Substitutions in a minibinder against a Paenibacillus dioxygenase

The target was a 2OG-Fe dioxygenase family protein from Paenibacillus mucilaginosus.

Target sequence: MVRRHVRPPRAGERLGHQDHQYRILAKPQEAGLPTPEGIHRDGTTFILTFLIERCSIEGGETGIYSLNREPIGRLTLAEPMDCIIGDDRRTMHGVTPVTLRPGAESGYRDVLIAAFTKIPRGND

Starting binder sequence: MPKTIHDLSAFLEREDNKLRLEITFTMRDRNGTDSRGSIVAESDENEPDPQPFFVLRARFDGSSFRFVRR

All structures and outcomes here were computed, so each score is a model's prediction of binding rather than a measurement.

The first variant changed the binder's L to Q at position 8. This loop leucine packed against the target's D19 and L112 and made a backbone hydrogen bond with H17. The variant scored below the starting design, which remained the current lead. Glutamine kept the H17 bond and L112 contact and hydrogen-bonded to D19, but that apparently did not repay the loss of a hydrophobic side chain.

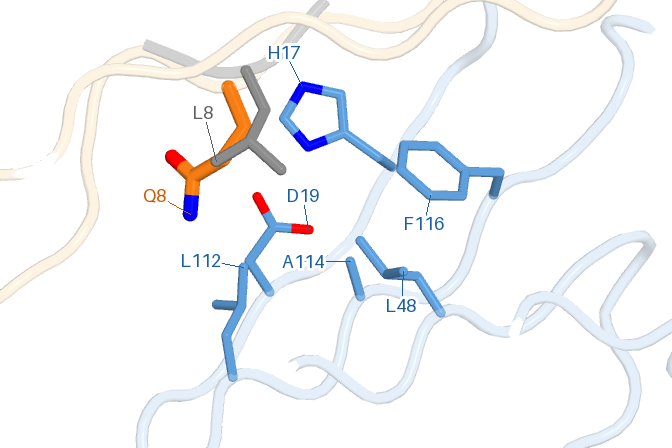
L to Q at binder position 8 near the target's H17, D19 and L112, with the old side chain gray, the new one orange and target residues blue. These views use one predicted model apiece and draw its polar contacts as dashes; only those that persist from model to model count as bonds in the text.

Next came T to N at position 4 and I to Y at position 39. The threonine grazed the target's Q21, while the strand isoleucine rested on L48 and F50. The pair scored far below the current lead. Asparagine hydrogen-bonded to Q21, but the binder's K3 lost its bond there, and tyrosine lay against the target's C83 and I85 instead. The ring may have been too bulky for isoleucine's place, though either substitution could have been responsible.

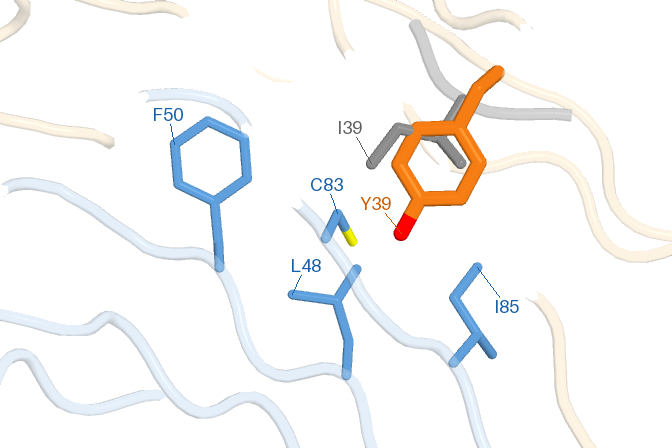
I to Y at binder position 39, with the target's L48, F50, C83 and I85.

Another variant combined L to Y at position 8, A to K at position 10 and F to L at position 67. Besides the leucine's contacts, this involved the alanine's backbone pairing with the target's L15 and packing on L15 and F116, and the phenylalanine's contact with F50 and C83. It scored below the current lead. The binder shifted, and although lysine formed a salt bridge with the target's D19, backbone bonds to H17 and L15 disappeared and position 67 lost steady contact. Those losses plausibly outweighed the new charge pair.

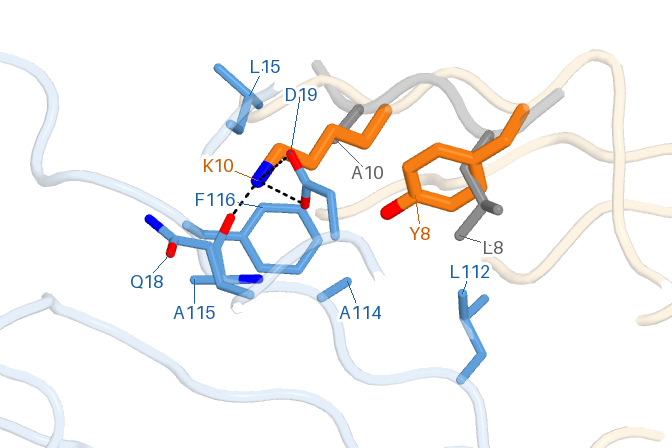
A to K at binder position 10 and L to Y at position 8, with the old binder overlaid on the new pose near the target's L15, D19, L112 and F116.

L to K at position 8 was then tried with F to Y at position 25 and R to F at position 57. The leucine lay by the target's D19 and L112, the phenylalanine touched F50, and the arginine formed a salt bridge with D82. The score fell far below the current lead's. Lysine paired with the target's D19, tyrosine added M81, and the new phenylalanine reached I64, G73, L75 and I84. However, the binder moved and lost the D82 bridge and backbone bonds to H17 and D87, suggesting that the added contacts came at the expense of overall fit.

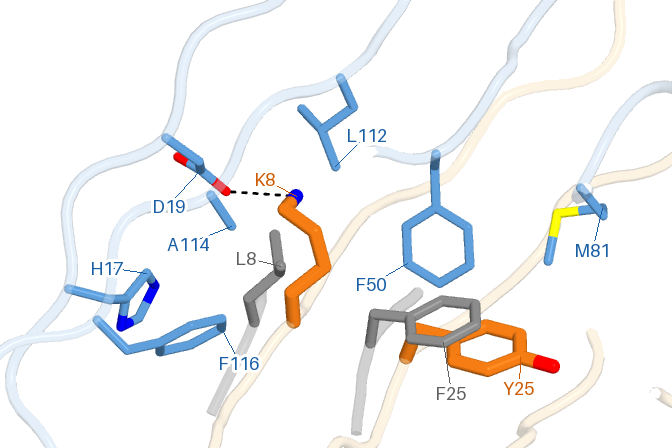
L to K at binder position 8 and F to Y at position 25, with target residues including D19, F50, M81 and L112.

The substitution V to Y at position 55 replaced a strand residue that packed on the target's L75 and I84. It scored level with the current lead and was not kept. Tyrosine retained L75, exchanged I84 for L77 and hydrogen-bonded to D82, which looked like an even trade at a site with room for a ring.

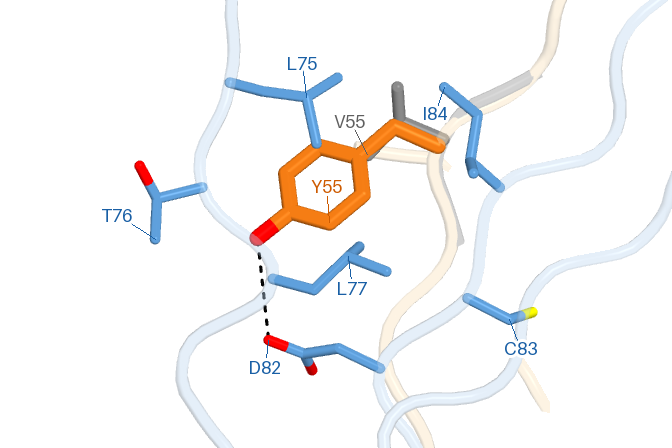
V to Y at binder position 55, with target residues including L75, L77, D82 and I84.

The next variant paired F to V at position 11 with P to A at position 52. The phenylalanine lay along the target's R10, G12, E13 and R14, and the loop proline paired its backbone with D87 while touching R90 and T91. The score was essentially unchanged, so the current lead stood. Valine touched only G12, and alanine kept D87 and T91. The lost side-chain contacts, mostly with flexible target loops, seemed to count for little.

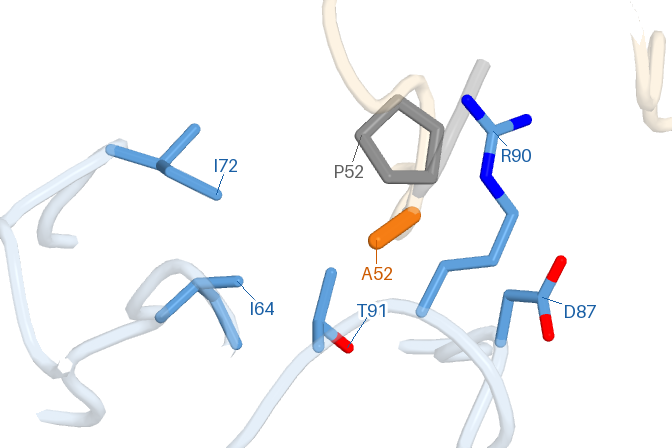
P to A at binder position 52, with target residues including D87, R90 and T91.

A to K at position 10 was also tested with P to Y at position 52, replacing the alanine beside the target's L15 and F116 and the proline beside D87, R90 and T91. This combination scored below the current lead. Tyrosine preserved proline's contacts. Lysine hydrogen-bonded to the target's L15 and H17, but the backbone pairing with L15 was lost, as was the bond from the binder's L8 to H17. The long side chain may have disturbed the strand, although it was not tested alone.

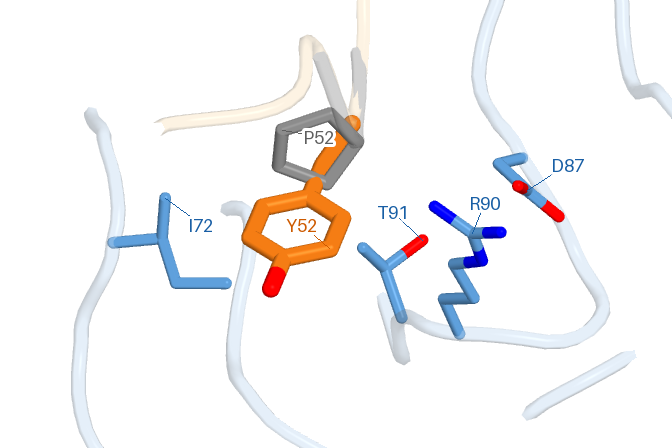
P to Y at binder position 52, with the target's I72, D87, R90 and T91.

With L to E at position 8, an acid replaced the leucine that touched the target's H17, D19 and L112. The result was a score below the current lead's. Glutamate only brushed D19 and lost the other contacts. Repulsion from D19 may have contributed, but neutral glutamine had also scored below leucine, so lost hydrophobic packing was the likelier common cause.

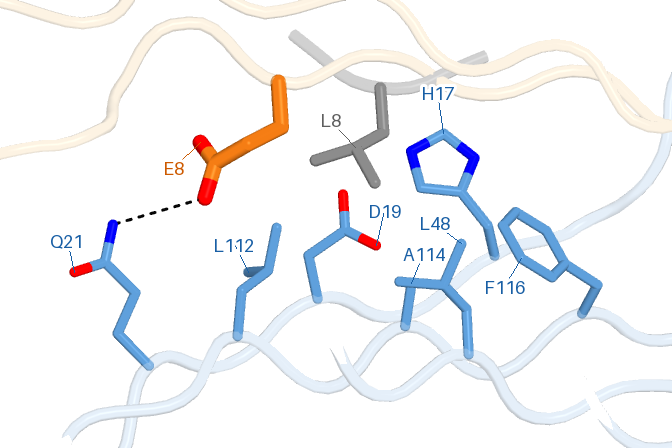
L to E at binder position 8, with target residues including H17, D19 and L112.

The following variant made only P to D at position 52, where proline bonded to the target's D87 backbone and touched R90 and T91. It scored above the starting design and became the current lead. Aspartate itself held no steady contact, while the binder's E45 gained a salt bridge with the target's R89 and a backbone hydrogen bond with R90. The loop may have settled differently against these arginines, an indirect benefit.

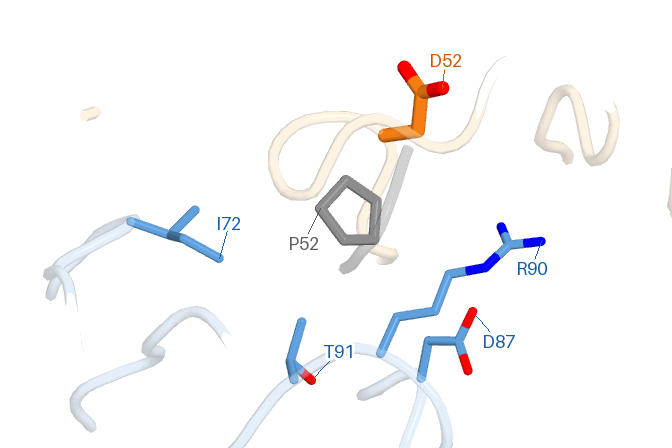
P to D at binder position 52, with the target's I72, D87, R90 and T91.

On this new background, K to R at position 3 altered a loop residue with a backbone hydrogen bond to the target's Q21. The variant scored below the current lead. That bond survived, but the binder's neighboring P2 came away from the target's I52, P80 and M81. Even a substitution that conserved charge could apparently reposition the end of the chain.

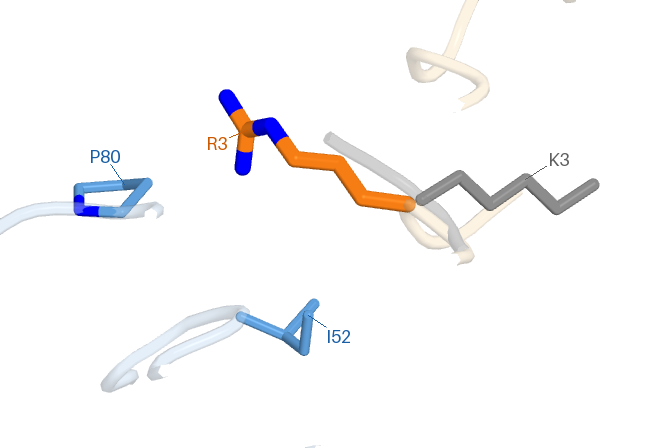
K to R at binder position 3, with the target's I52 and P80.

M to R at position 1, F to V at position 11 and R to Q at position 70 came together. Methionine touched the target's E53, phenylalanine covered R10 and G12 through R14, and arginine had no stable partner. Their score came in below the current lead's. The new arginine touched the target's P80, valine kept only G12, and glutamine remained unengaged. The binder's K3 lost its bond to the target's Q21 and its I5 left L112, so a loosened N-terminus was a possible cause.

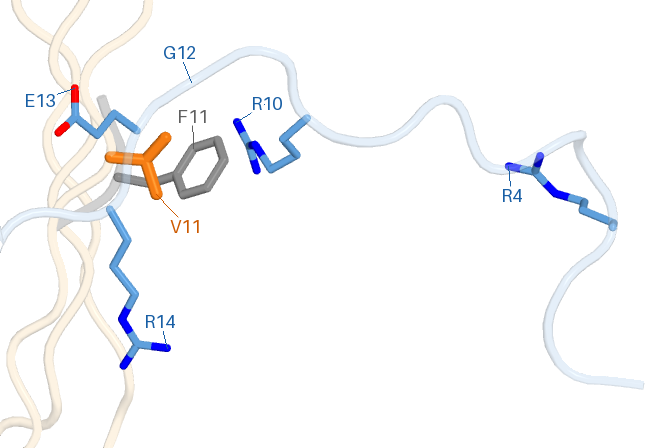
F to V at binder position 11, with target residues including R10, G12, E13 and R14.

K to R at position 3 returned alongside L to V at position 56 and F to L at position 60. In the current lead, lysine bonded to the target's Q21, leucine scarcely reached C83, and phenylalanine made no lasting contact. This variant scored above the current lead, and all three substitutions were carried forward. In a shifted pose, arginine kept the Q21 bond, valine paired its backbone with C83, and the new leucine packed on M81. Beta-branched valine favors strands and may have steadied the pairing. Since arginine alone had lowered the score, the gain probably depended on one or both of its companions.

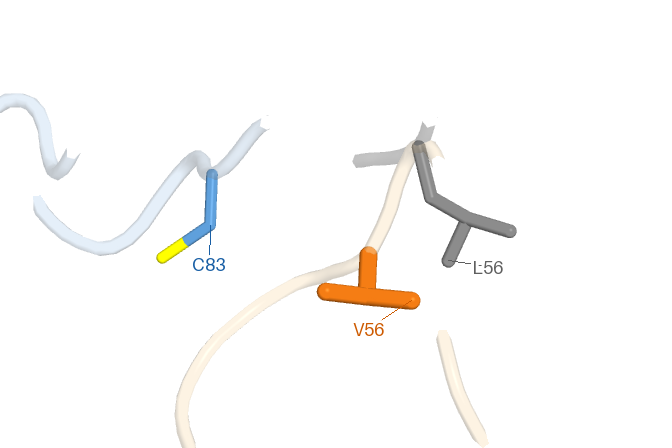
L to V at binder position 56, with the target's C83.

The next variant carried F to V at position 11, D to P at position 52 and F to E at position 53. F11 touched the target's G12 through R14; D52 now bonded to D87, formed a salt bridge with R90 and touched T91; and F53 packed on I64 and I72. It scored below the current lead. Valine retained just G12, proline lacked the salt bridge, and glutamate barely reached the isoleucines. Putting a charge against that hydrophobic patch was a likely cost, though it was not isolated.

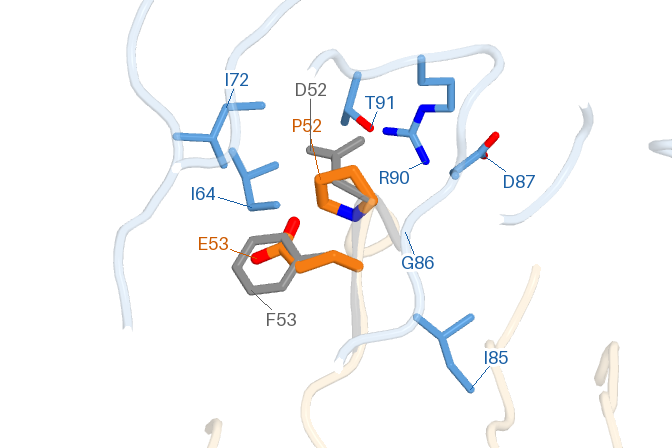
D to P at binder position 52 and F to E at position 53, with target residues including I64, I72, D87 and R90.

I to V at position 5 shortened a strand residue that packed on the target's F50, I52 and L112 and made a backbone hydrogen bond with Q21. The score held about level, and the current lead was retained. Valine kept all these contacts, suggesting that isoleucine's extra carbon was dispensable.

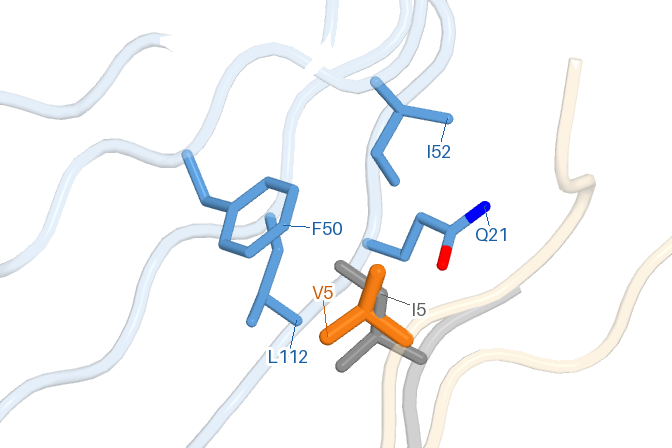
I to V at binder position 5, with the target's Q21, F50, I52 and L112.

M to L at position 27 was then combined with D to P at position 52. Methionine touched the target's F50 and M81, and aspartate engaged D87, R90 and T91. Scoring above the current lead, this variant took its place with both substitutions. Leucine had no steady contact, but the binder's F25 reached the target's M81. Proline kept the D87 bond and packed on I72, while the binder's P50 and Q51 gained backbone hydrogen bonds to R90. Proline may have stiffened the loop usefully here, though its effect could not be separated from leucine's.

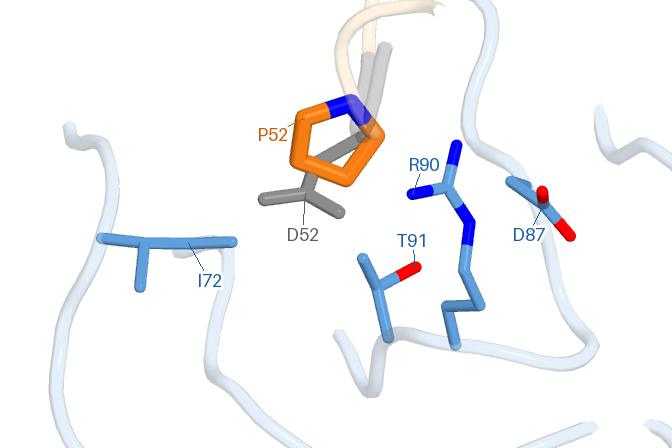
D to P at binder position 52, with the target's I72, D87, R90 and T91.

F to N at position 54 replaced a strand residue that both packed on the target's I85 and paired with its backbone. This scored below the current lead. Asparagine held neither interaction, the binder moved, and contacts with the target's F46, L48 and L112 were rearranged or lost. A small polar residue with little preference for strands probably could not maintain the pairing.

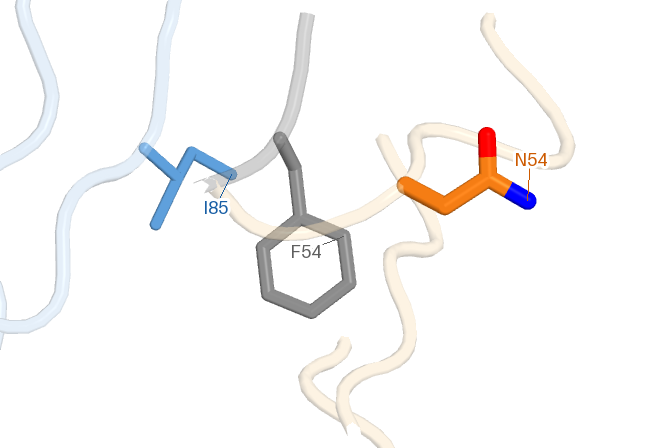
F to N at binder position 54, with the target's I85.

Another combination was Q to P at position 51, F to Y at position 54 and R to K at position 57. Glutamine had a backbone bond with the target's R90, phenylalanine held I85, and arginine touched M81 and formed a salt bridge with E79. It scored about the same as the current lead and was set aside. All those interactions persisted, and lysine also paired with the target's D82. Keeping the ring and the positive charge was apparently sufficient.

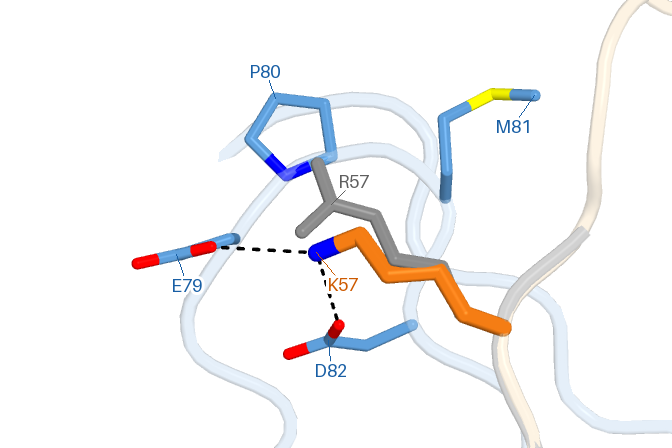
R to K at binder position 57, with the target's E79, P80, M81 and D82.

I to L at position 5 revisited the residue bonded to the target's Q21 and nestled against F50, I52 and L112. The variant scored below the current lead. Leucine kept the same partners, although the binder's F25 lost the target's M81. The contacts explained little, but leucine lacks the beta branch shared by isoleucine and valine, which may have mattered in this strand.

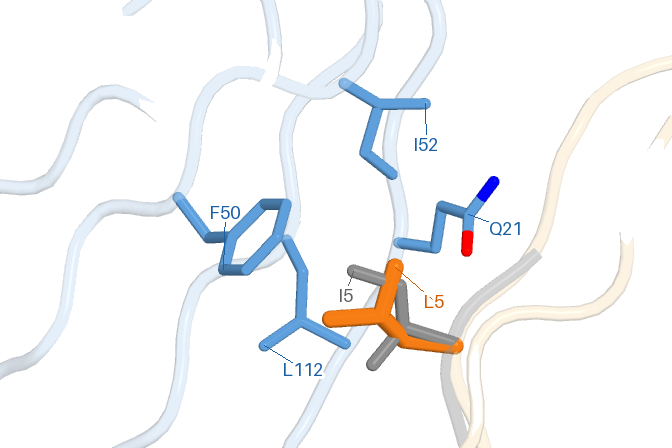
I to L at binder position 5, with the target's Q21, F50, I52 and L112.

T to H at position 4 was paired with A to L at position 10. Threonine packed on the target's Q21, and alanine paired with L15 and touched F116. Together they scored below the current lead. Histidine made only glancing contact with Q21, while leucine kept alanine's interactions. Poorer packing at position 4 or crowding at position 10 could have explained the drop.

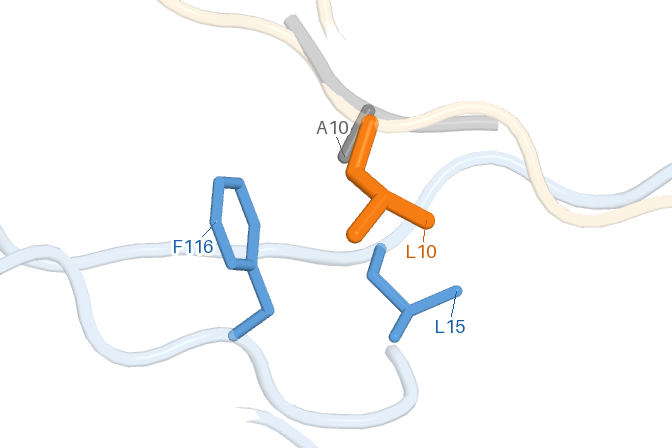
A to L at binder position 10, with the target's L15 and F116.

The best design overall therefore carried K to R at position 3, M to L at position 27, L to V at position 56 and F to L at position 60, with position 52 back at proline. It scored far above the start, and its interface was predicted with confidence.

Final binder sequence: MPRTIHDLSAFLEREDNKLRLEITFTLRDRNGTDSRGSIVAESDENEPDPQPFFVVRARLDGSSFRFVRR

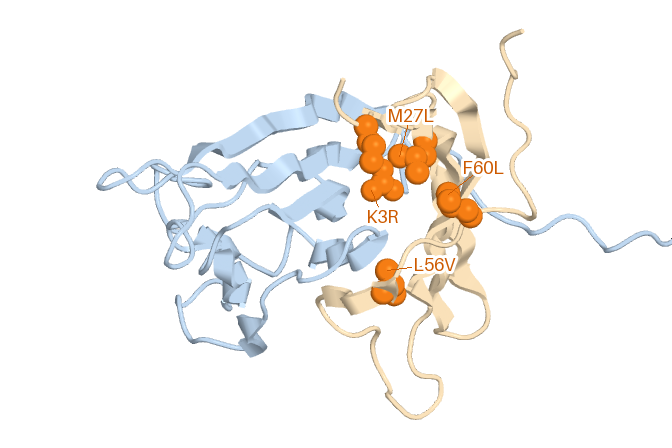
The final complex, with the target pale blue, the binder pale orange and side chains differing from the start as orange spheres.

For this target, the predictions favored backbone pairing at two edges with hydrophobic packing between them. Binder positions 10 and 12 paired with the target's L15 and E13, and positions 52, 54, 56 and 58 with D87, I85, C83 and M81. Between them, the binder's L21, I23, F25 and I39 covered the target's F46, F116, F50 and L48.

The favored binder side chains were isoleucine or valine at position 5, leucine at 8, alanine at 10 and aromatic rings at 53 and 54. Valine at 56 and leucine at 60 were favored as part of a combination, and a positive charge at 57 suited the target's E79 and D82. Position 55 accepted valine or tyrosine, while the preference at 52 appeared to depend on its surroundings.

The predictions argued against polar residues at binder position 8, leucine at 5 and asparagine at 54, and less directly against larger residues at 10 or 39 and an acid at 53. New hydrogen bonds and salt bridges generally did not raise the score when they came at the cost of backbone pairing or hydrophobic fit.